Client: My target is the hybrid sensory histidine kinase TorS from Enterobacteriaceae: MVRRLLLLGNAVQALETLQNSEPFAAALVDFDLPDIDGITLARQLAQQYPSLVLIGFSAHVIDETLRQRTSSLFRGIIPKPVPREVLGQLLAHYLQLQVNNDQPLDVSQLNEDAHLMGAEKIHEWLILFKQHALPLLDEIDIARASQDNEKIKRAAHQLKSSCSSLGMRSASQQCAQLEQQPLSAPLPHEEITRSVAALEAWLIRKT

The starting design is a 68-residue minibinder: GREEQVREHREAAEEKVEELIEEFGEDKPFLKLMFLIAYDRFKARGDPGMSEDEFEELFEELRERIAQ

Co-folded model of the target and the binder:
Amino acid sequence: MVRRLLLLGNAVQALETLQNSEPFAAALVDFDLPDIDGITLARQLAQQYPSLVLIGFSAHVIDETLRQRTSSLFRGIIPKPVPREVLGQLLAHYLQLQVNNDQPLDVSQLNEDAHLMGAEKIHEWLILFKQHALPLLDEIDIARASQDNEKIKRAAHQLKSSCSSLGMRSASQQCAQLEQQPLSAPLPHEEITRSVAALEAWLIRKT
Amino acid sequence: GREEQVREHREAAEEKVEELIEEFGEDKPFLKLMFLIAYDRFKARGDPGMSEDEFEELFEELRERIAQ
Repeated sequence: MVRRLLLLGNAVQALETLQNSEPFAAALVDFDLPDIDGITLARQLAQQYPSLVLIGFSAHVIDETLRQRTSSLFRGIIPKPVPREVLGQLLAHYLQLQVNNDQPLDVSQLNEDAHLMGAEKIHEWLILFKQHALPLLDEIDIARASQDNEKIKRAAHQLKSSCSSLGMRSASQQCAQLEQQPLSAPLPHEEITRSVAALEAWLIRKT
Repeated sequence: GREEQVREHREAAEEKVEELIEEFGEDKPFLKLMFLIAYDRFKARGDPGMSEDEFEELFEELRERIAQ
């Protein structure tokens, strides 16, 4: 799928463009729109296009109030003015974050590892990970039920590190959250299962 | 020189293994996994200051420390 960025000048034009063209990966929403508040437009876009990445573009001071109003809608906010080169770098950064959030795997890391060592080595690593990750997940269940903060932190740290090494970025991030908030963060069981399946599928495509 | 580069690489590898043991020491299966990944990546990139025989000898020593 070709990644496309849309610069939005007004709400009517934006909706017509999205309805009449191939899907966009992201939209750059200008907060200084003449016909509608950019945050109001972003809420409409998020509701109608939940997969569209929204990036704000604002001359306003970005303070705590604005961050709280926008944190659930926008991947980030780019201040105006900004040099063209810096704008490109910021856009690339936010688009990479969206790919990472939607993809369980760090494919760039995996491609580099496969190029250097062959996909068979990554498969060997995955076999060992599967043998040892499931017992840790069971330990987390027991420790969570008994509110054993330190056992959860240790198990989460181990899973975070091994998931990261295997390119399971999303799972590693969930394990990092669990390490930081052992008694309240979501448990990583489903994300690890999903990531293992995705890595197995990726390895089949490399053979 | 070459001897100093090899010594520095050996010290760095030993320090990395010490870090792995400190982080994962009670869970030897995860320690073994993390060591295998580090070994495979290091071997694939090569070590400009160390021969292949020196490299294999060092990592066999480190593998034995992990197995205890």

How does it sit?

Consultant: Every structure and outcome here is computed for the binding interface, and none is measured. Residues numbered above 100 belong to TorS, the others to the binder. The binder's second helix lies across a helical site, with L33, L36, I37 and D40 gathered around target W125. At one end, R41 pairs with target D113. At the other, F24 of the first helix and loop residue D27 meet target Q158.

Client: What happens with D27->Y, F30->N and D40->K?

Consultant: D27 rests against Q158, while F30, in the second helix, touches F129, H132, L136, L159 and S162. D40 forms a salt bridge with K121 and a hydrogen bond with W125. Predicted binding is weaker. The mutant's placement is uncertain, but it probably suffers from losing hydrophobic contact, setting a positive charge beside K121, or both.

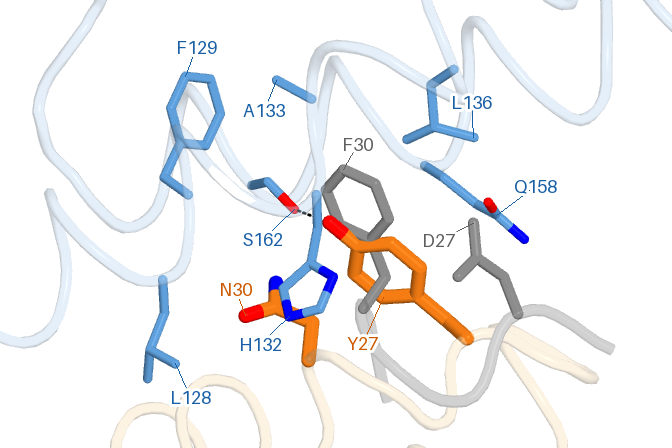
F30->N and D27->Y near target F129, H132 and Q158, with old side chains gray, new ones orange and target residues blue. In every panel, a dashed line is a polar contact in that particular model; only those that persist from model to model count as bonds in the text.

Client: And I37->G alone?

Consultant: I37 lies against target W125 and S165. The predicted effect is negative. No reliable arrangement emerges, though glycine plausibly leaves a gap beside the tryptophan and loosens the helix.

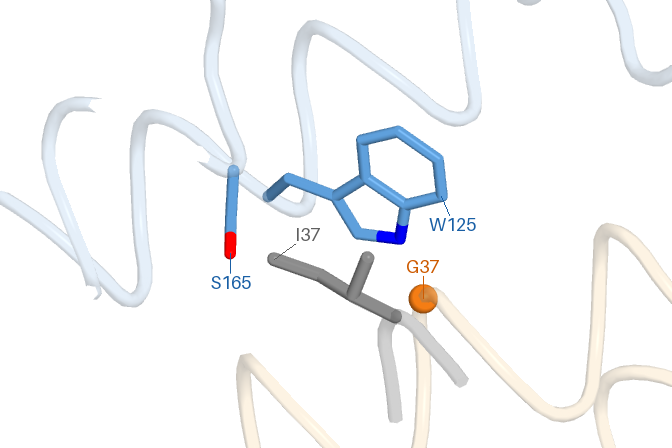
I37->G beside target W125 and S165.

Client: What about I37->E with D40->G?

Consultant: Both original residues touch W125, and D40 also pairs with K121. Predicted affinity decreases. The new contacts are unclear; a charge at a hydrophobic position and the missing salt bridge are both possible causes.

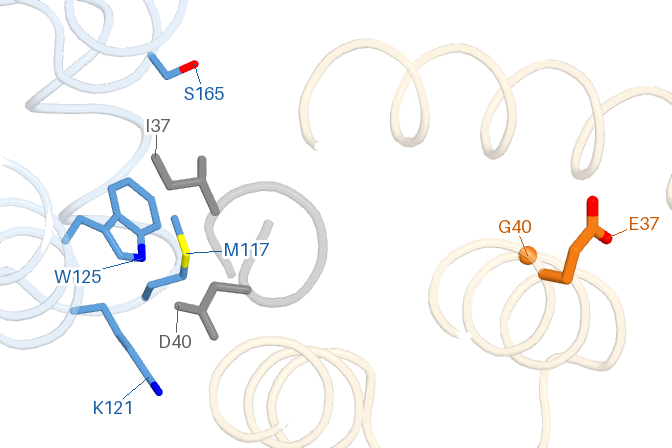
I37->E and D40->G near target K121 and W125, with the mutant laid onto the parent's pose.

Client: How do E26->D and D27->N fare?

Consultant: In this loop, E26 has no lasting contact with TorS, and D27 leans on Q158. The mutant is expected to be a much stronger binder and becomes the parent. D26 forms a salt bridge with R154, and both new residues hydrogen-bond to Q158. Nearby, the backbones of binder E22 and E23 gain hydrogen bonds to R154, and E23 gains one to H157. The shorter acid and neutral amide seem to suit this polar patch, though their contributions cannot be separated.

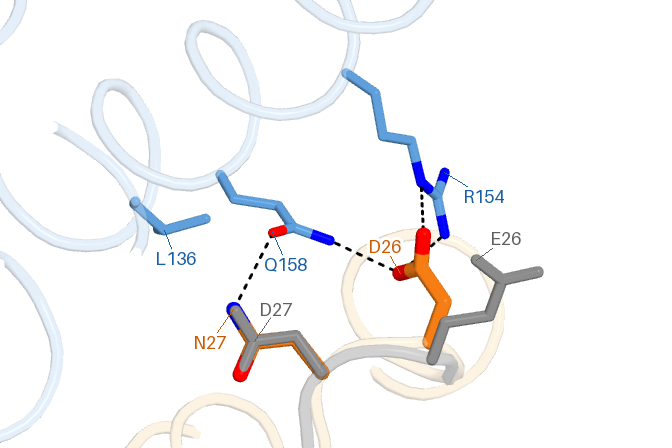
E26->D and D27->N beside target R154 and Q158.

Client: What do G25->E and P29->L do to that parent?

Consultant: G25, in the loop, only grazes R154, and P29, early in the second helix, touches H132. Predicted affinity decreases sharply. E25 finds no steady partner, L29 still meets H132, and binder F30 loses L159. These small changes explain little; glycine and proline may help shape the turn.

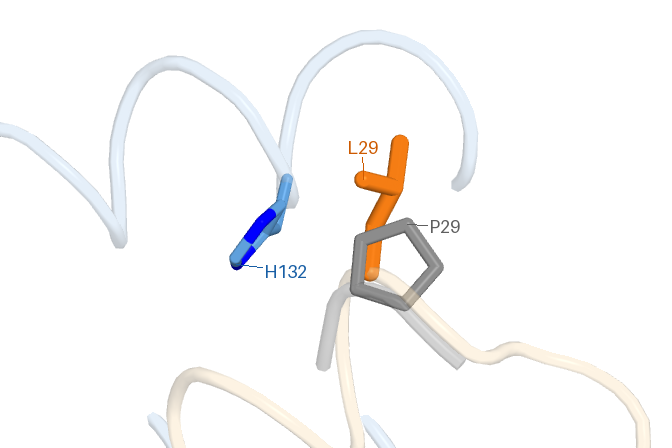
P29->L beside target H132.

Client: Suppose we combine N27->M, L33->F and D40->G.

Consultant: N27 hydrogen-bonds to Q158, L33 nestles among W125, L128 and F129, and D40 holds K121 and W125. This is predicted to weaken binding greatly, leaving no trustworthy placement. Two polar partners are removed, and phenylalanine may be too bulky for the leucine's space.

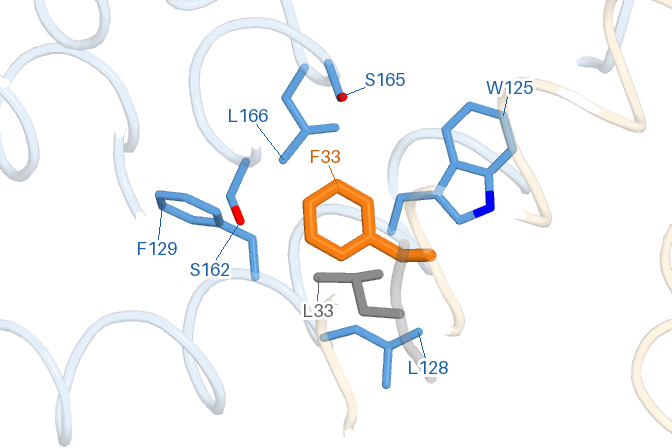
L33->F among target W125, L128 and F129.

Client: And the single replacement F30->M?

Consultant: In the parent, F30 contacts F129, H132, A133, L136, L159 and S162. Predicted binding is stronger, so M30 is carried forward. Methionine touches just H132 and L136, so the contacts alone do not explain the gain. Perhaps a flexible hydrophobic chain fits here with less strain than a rigid ring.

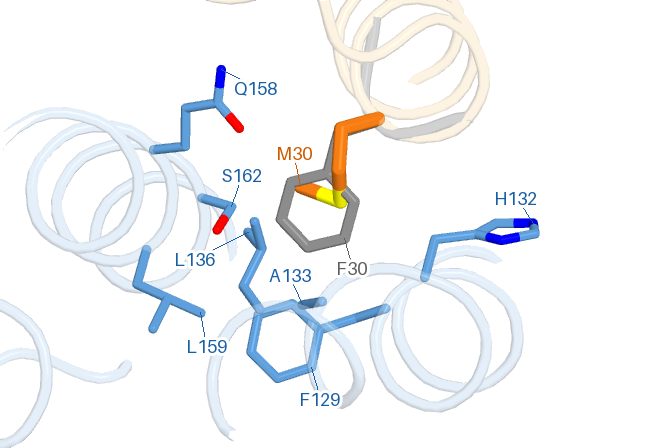
F30->M near target F129, H132 and L136.

Client: What about M34->L with R41->Y?

Consultant: M34 touches target S162. R41 pairs with D113, lies against M117 and W125, and hydrogen-bonds to the S165 backbone. The predicted effect is strongly negative. The geometry is unresolved, but tyrosine cannot supply arginine's salt bridge, and branched leucine may also fit poorly.

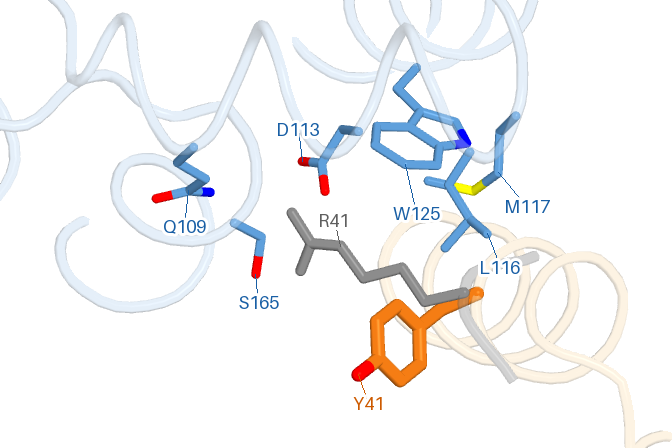
R41->Y near target D113, M117, W125 and S165.

Client: How about D26->I and D40->A?

Consultant: Each aspartate makes a salt bridge and a hydrogen bond: D26 with R154 and Q158, D40 with K121 and W125. This mutant is expected to be a far weaker binder. It cannot be placed with confidence, plausibly because nonpolar side chains leave both target charges unpartnered.

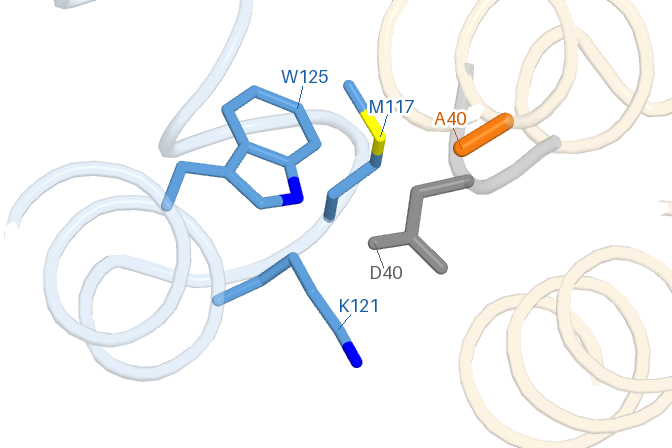
D40->A near target M117, K121 and W125.

Client: What comes of M34->R, R41->H and A44->Y?

Consultant: Along the second helix, M34 touches S162, R41 links D113 with the S165 backbone, and A44 meets L116 and M117. Predicted binding is much weaker. R34 hydrogen-bonds to S161 and S165, Y44 touches M117 and K121, and binder R45 pairs with E112. However, H41 only hydrogen-bonds to D113, losing the salt bridge and backbone bond. That loss, or crowding by the larger residues, may outweigh the additions.

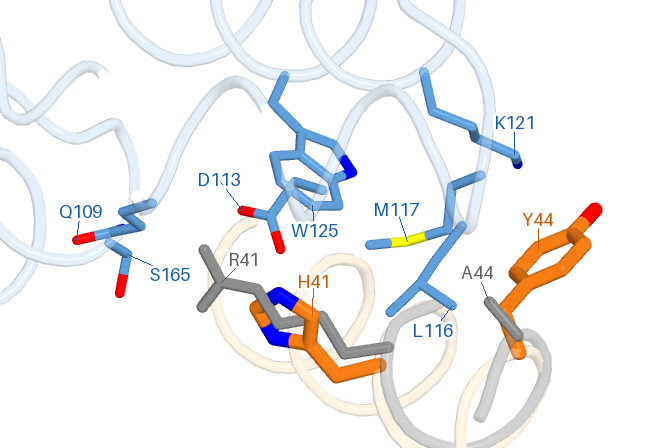
R41->H and A44->Y near target D113, L116, M117 and K121.

Client: And E23->S, F24->H and I37->Y?

Consultant: E23 contacts H157 and bonds through its backbone to R154 and Q158. F24 covers Q158 and S161, and I37 meets W125 and S165. Predicted affinity decreases greatly. S23 keeps the hydrogen bonds but no longer packs against H157, and H24 loses S161. Y37 adds a hydrogen bond to S162, while binder L33 and L36 lose W125, and L33 also loses F129. The tyrosine may wedge the helix away from this hydrophobic patch.

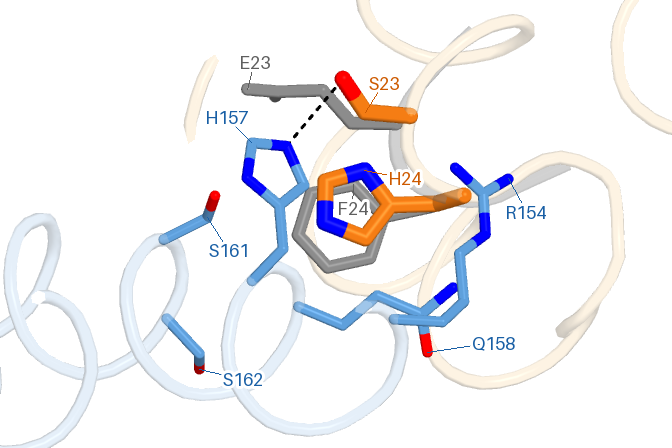
E23->S and F24->H near target H157, Q158 and S161.

Client: What about F24->L with R41->K?

Consultant: F24 rests on Q158 and S161, while R41 engages D113, M117, W125 and S165. The pair is predicted to weaken binding substantially. K41 retains arginine's contacts, but L24 loses S161, binder E22 loses R154, and binder L33 loses W125. Either replacement could be shifting how the binder sits, even with charge preserved.

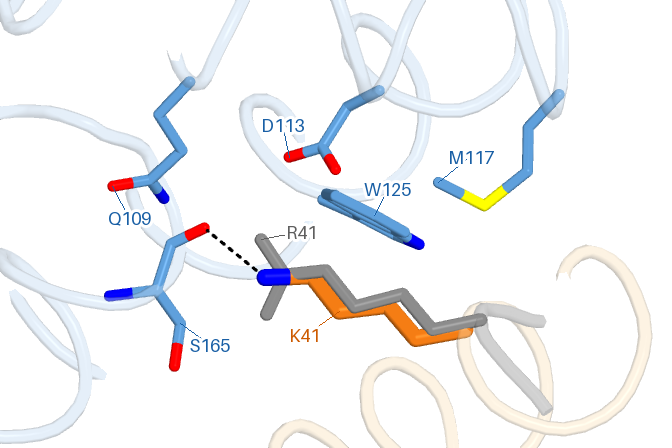
R41->K near target D113, M117, W125 and S165.

Client: How do E22->D, G25->Y and I37->M fare?

Consultant: The E22 backbone bonds to R154, G25 brushes that same arginine, and I37 touches W125 and S165. Predicted binding is far weaker, with no dependable picture of the complex. Tyrosine might distort the loop, or methionine might fit W125 less snugly.

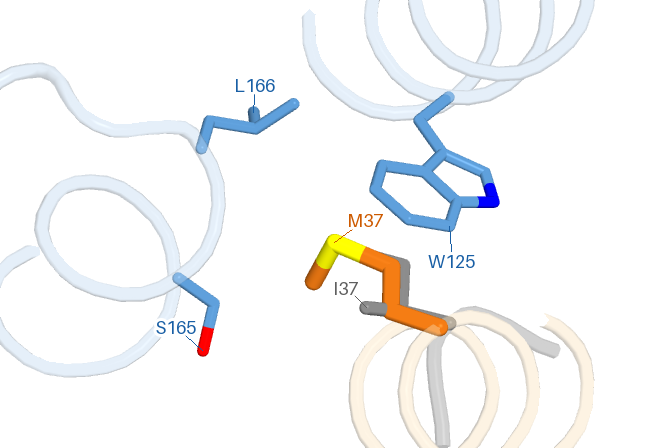
I37->M near target W125, S165 and L166.

Client: And D53->E?

Consultant: D53 sits in the third helix, with no regular target contact. Predicted affinity is essentially unchanged, and the parent stays. E53 also makes no steady contact, which likely explains the indifference.

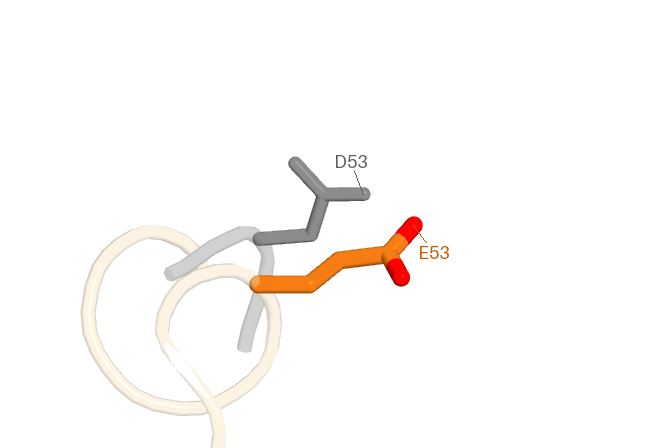
D53->E, with no target residue close enough to draw.

Client: What happens with E23->I, G46->L and D47->P?

Consultant: E23 hydrogen-bonds to H157 and, through its backbone, to R154 and Q158. G46 and D47 occupy the loop after the second helix, without steady target contacts. Predicted affinity increases, and this mutant becomes the parent. I23 packs against H157 and Q158 and keeps the backbone bond to Q158, although the hydrogen bond to H157 and the backbone bonds from positions 22 and 23 to R154 disappear. L46 and P47 stay off the target, but neighboring R45 now pairs with E112 and touches L116. The benefit could come from packing at position 23, a reshaped loop that positions R45, or both.

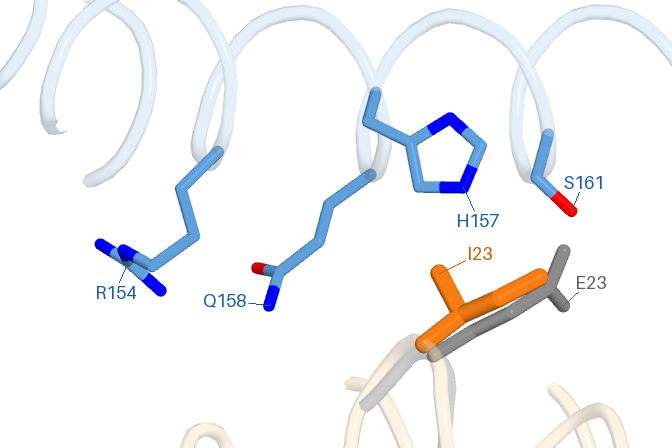
E23->I near target R154, H157 and Q158.

Client: What about F24->R with I37->V?

Consultant: F24 lies on Q158 and S161, and I37 on W125. The predicted effect is heavily negative. V37 touches W125 and S165, but R24 merely skims R154, binder D26 loses its salt bridge, and binder I23 loses its backbone bond. A positive charge near R154 may disrupt this network, though the smaller valine could contribute.

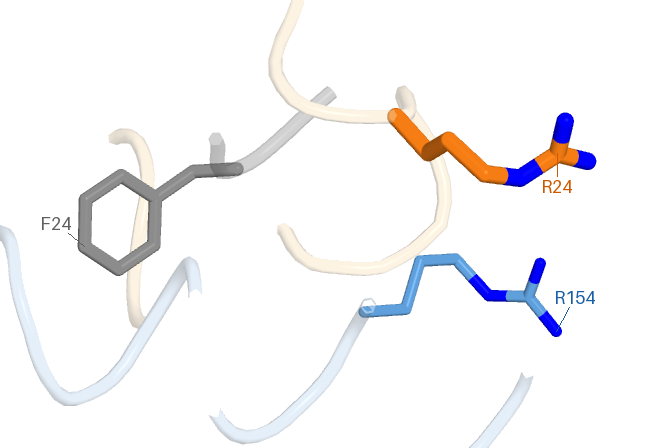
F24->R near target R154, with the parent laid onto the mutant's pose.

Client: Which design comes out best overall?

Consultant: The one carrying E23->I, E26->D, D27->N, F30->M, G46->L and D47->P. Its interface is confidently modelled, and it is expected to be a much stronger binder than the start.

Its sequence is: GREEQVREHREAAEEKVEELIEIFGDNKPMLKLMFLIAYDRFKARLPPGMSEDEFEELFEELRERIAQ

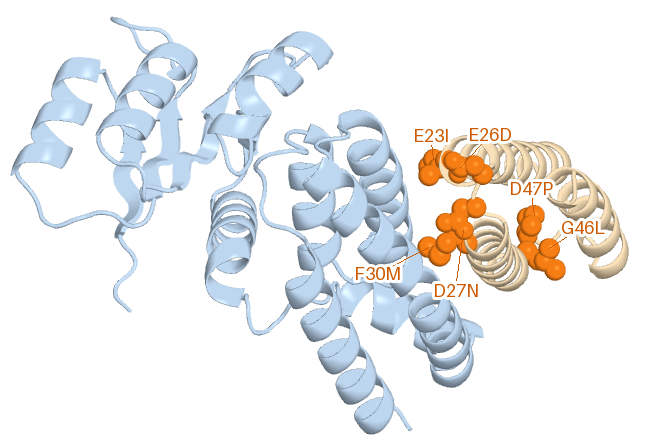
The final complex, with TorS pale blue, the binder pale orange and side chains that differ from the start as orange spheres.

Client: So what does TorS want from a binder?

Consultant: The predictions favor a hydrophobic center with polar anchors on both sides. Aliphatic L33, L36 and I37 surround target W125, and methionine is preferred to phenylalanine at position 30. On one side, D26 pairs with R154, while amide-bearing N27, hydrophobic I23 and aromatic F24 engage Q158. On the other, acidic D40 meets K121, and basic R41 and R45 meet D113 and E112.

They disfavor stripping the side chain from position 37. Mutants that remove either anchoring aspartate, replace F24 or R41, alter G25, or put aromatic rings at 33 or 37 also lose predicted affinity, although those replacements come in combinations, so individual blame is uncertain. Fit and matched charges appear to matter more than simply adding contacts.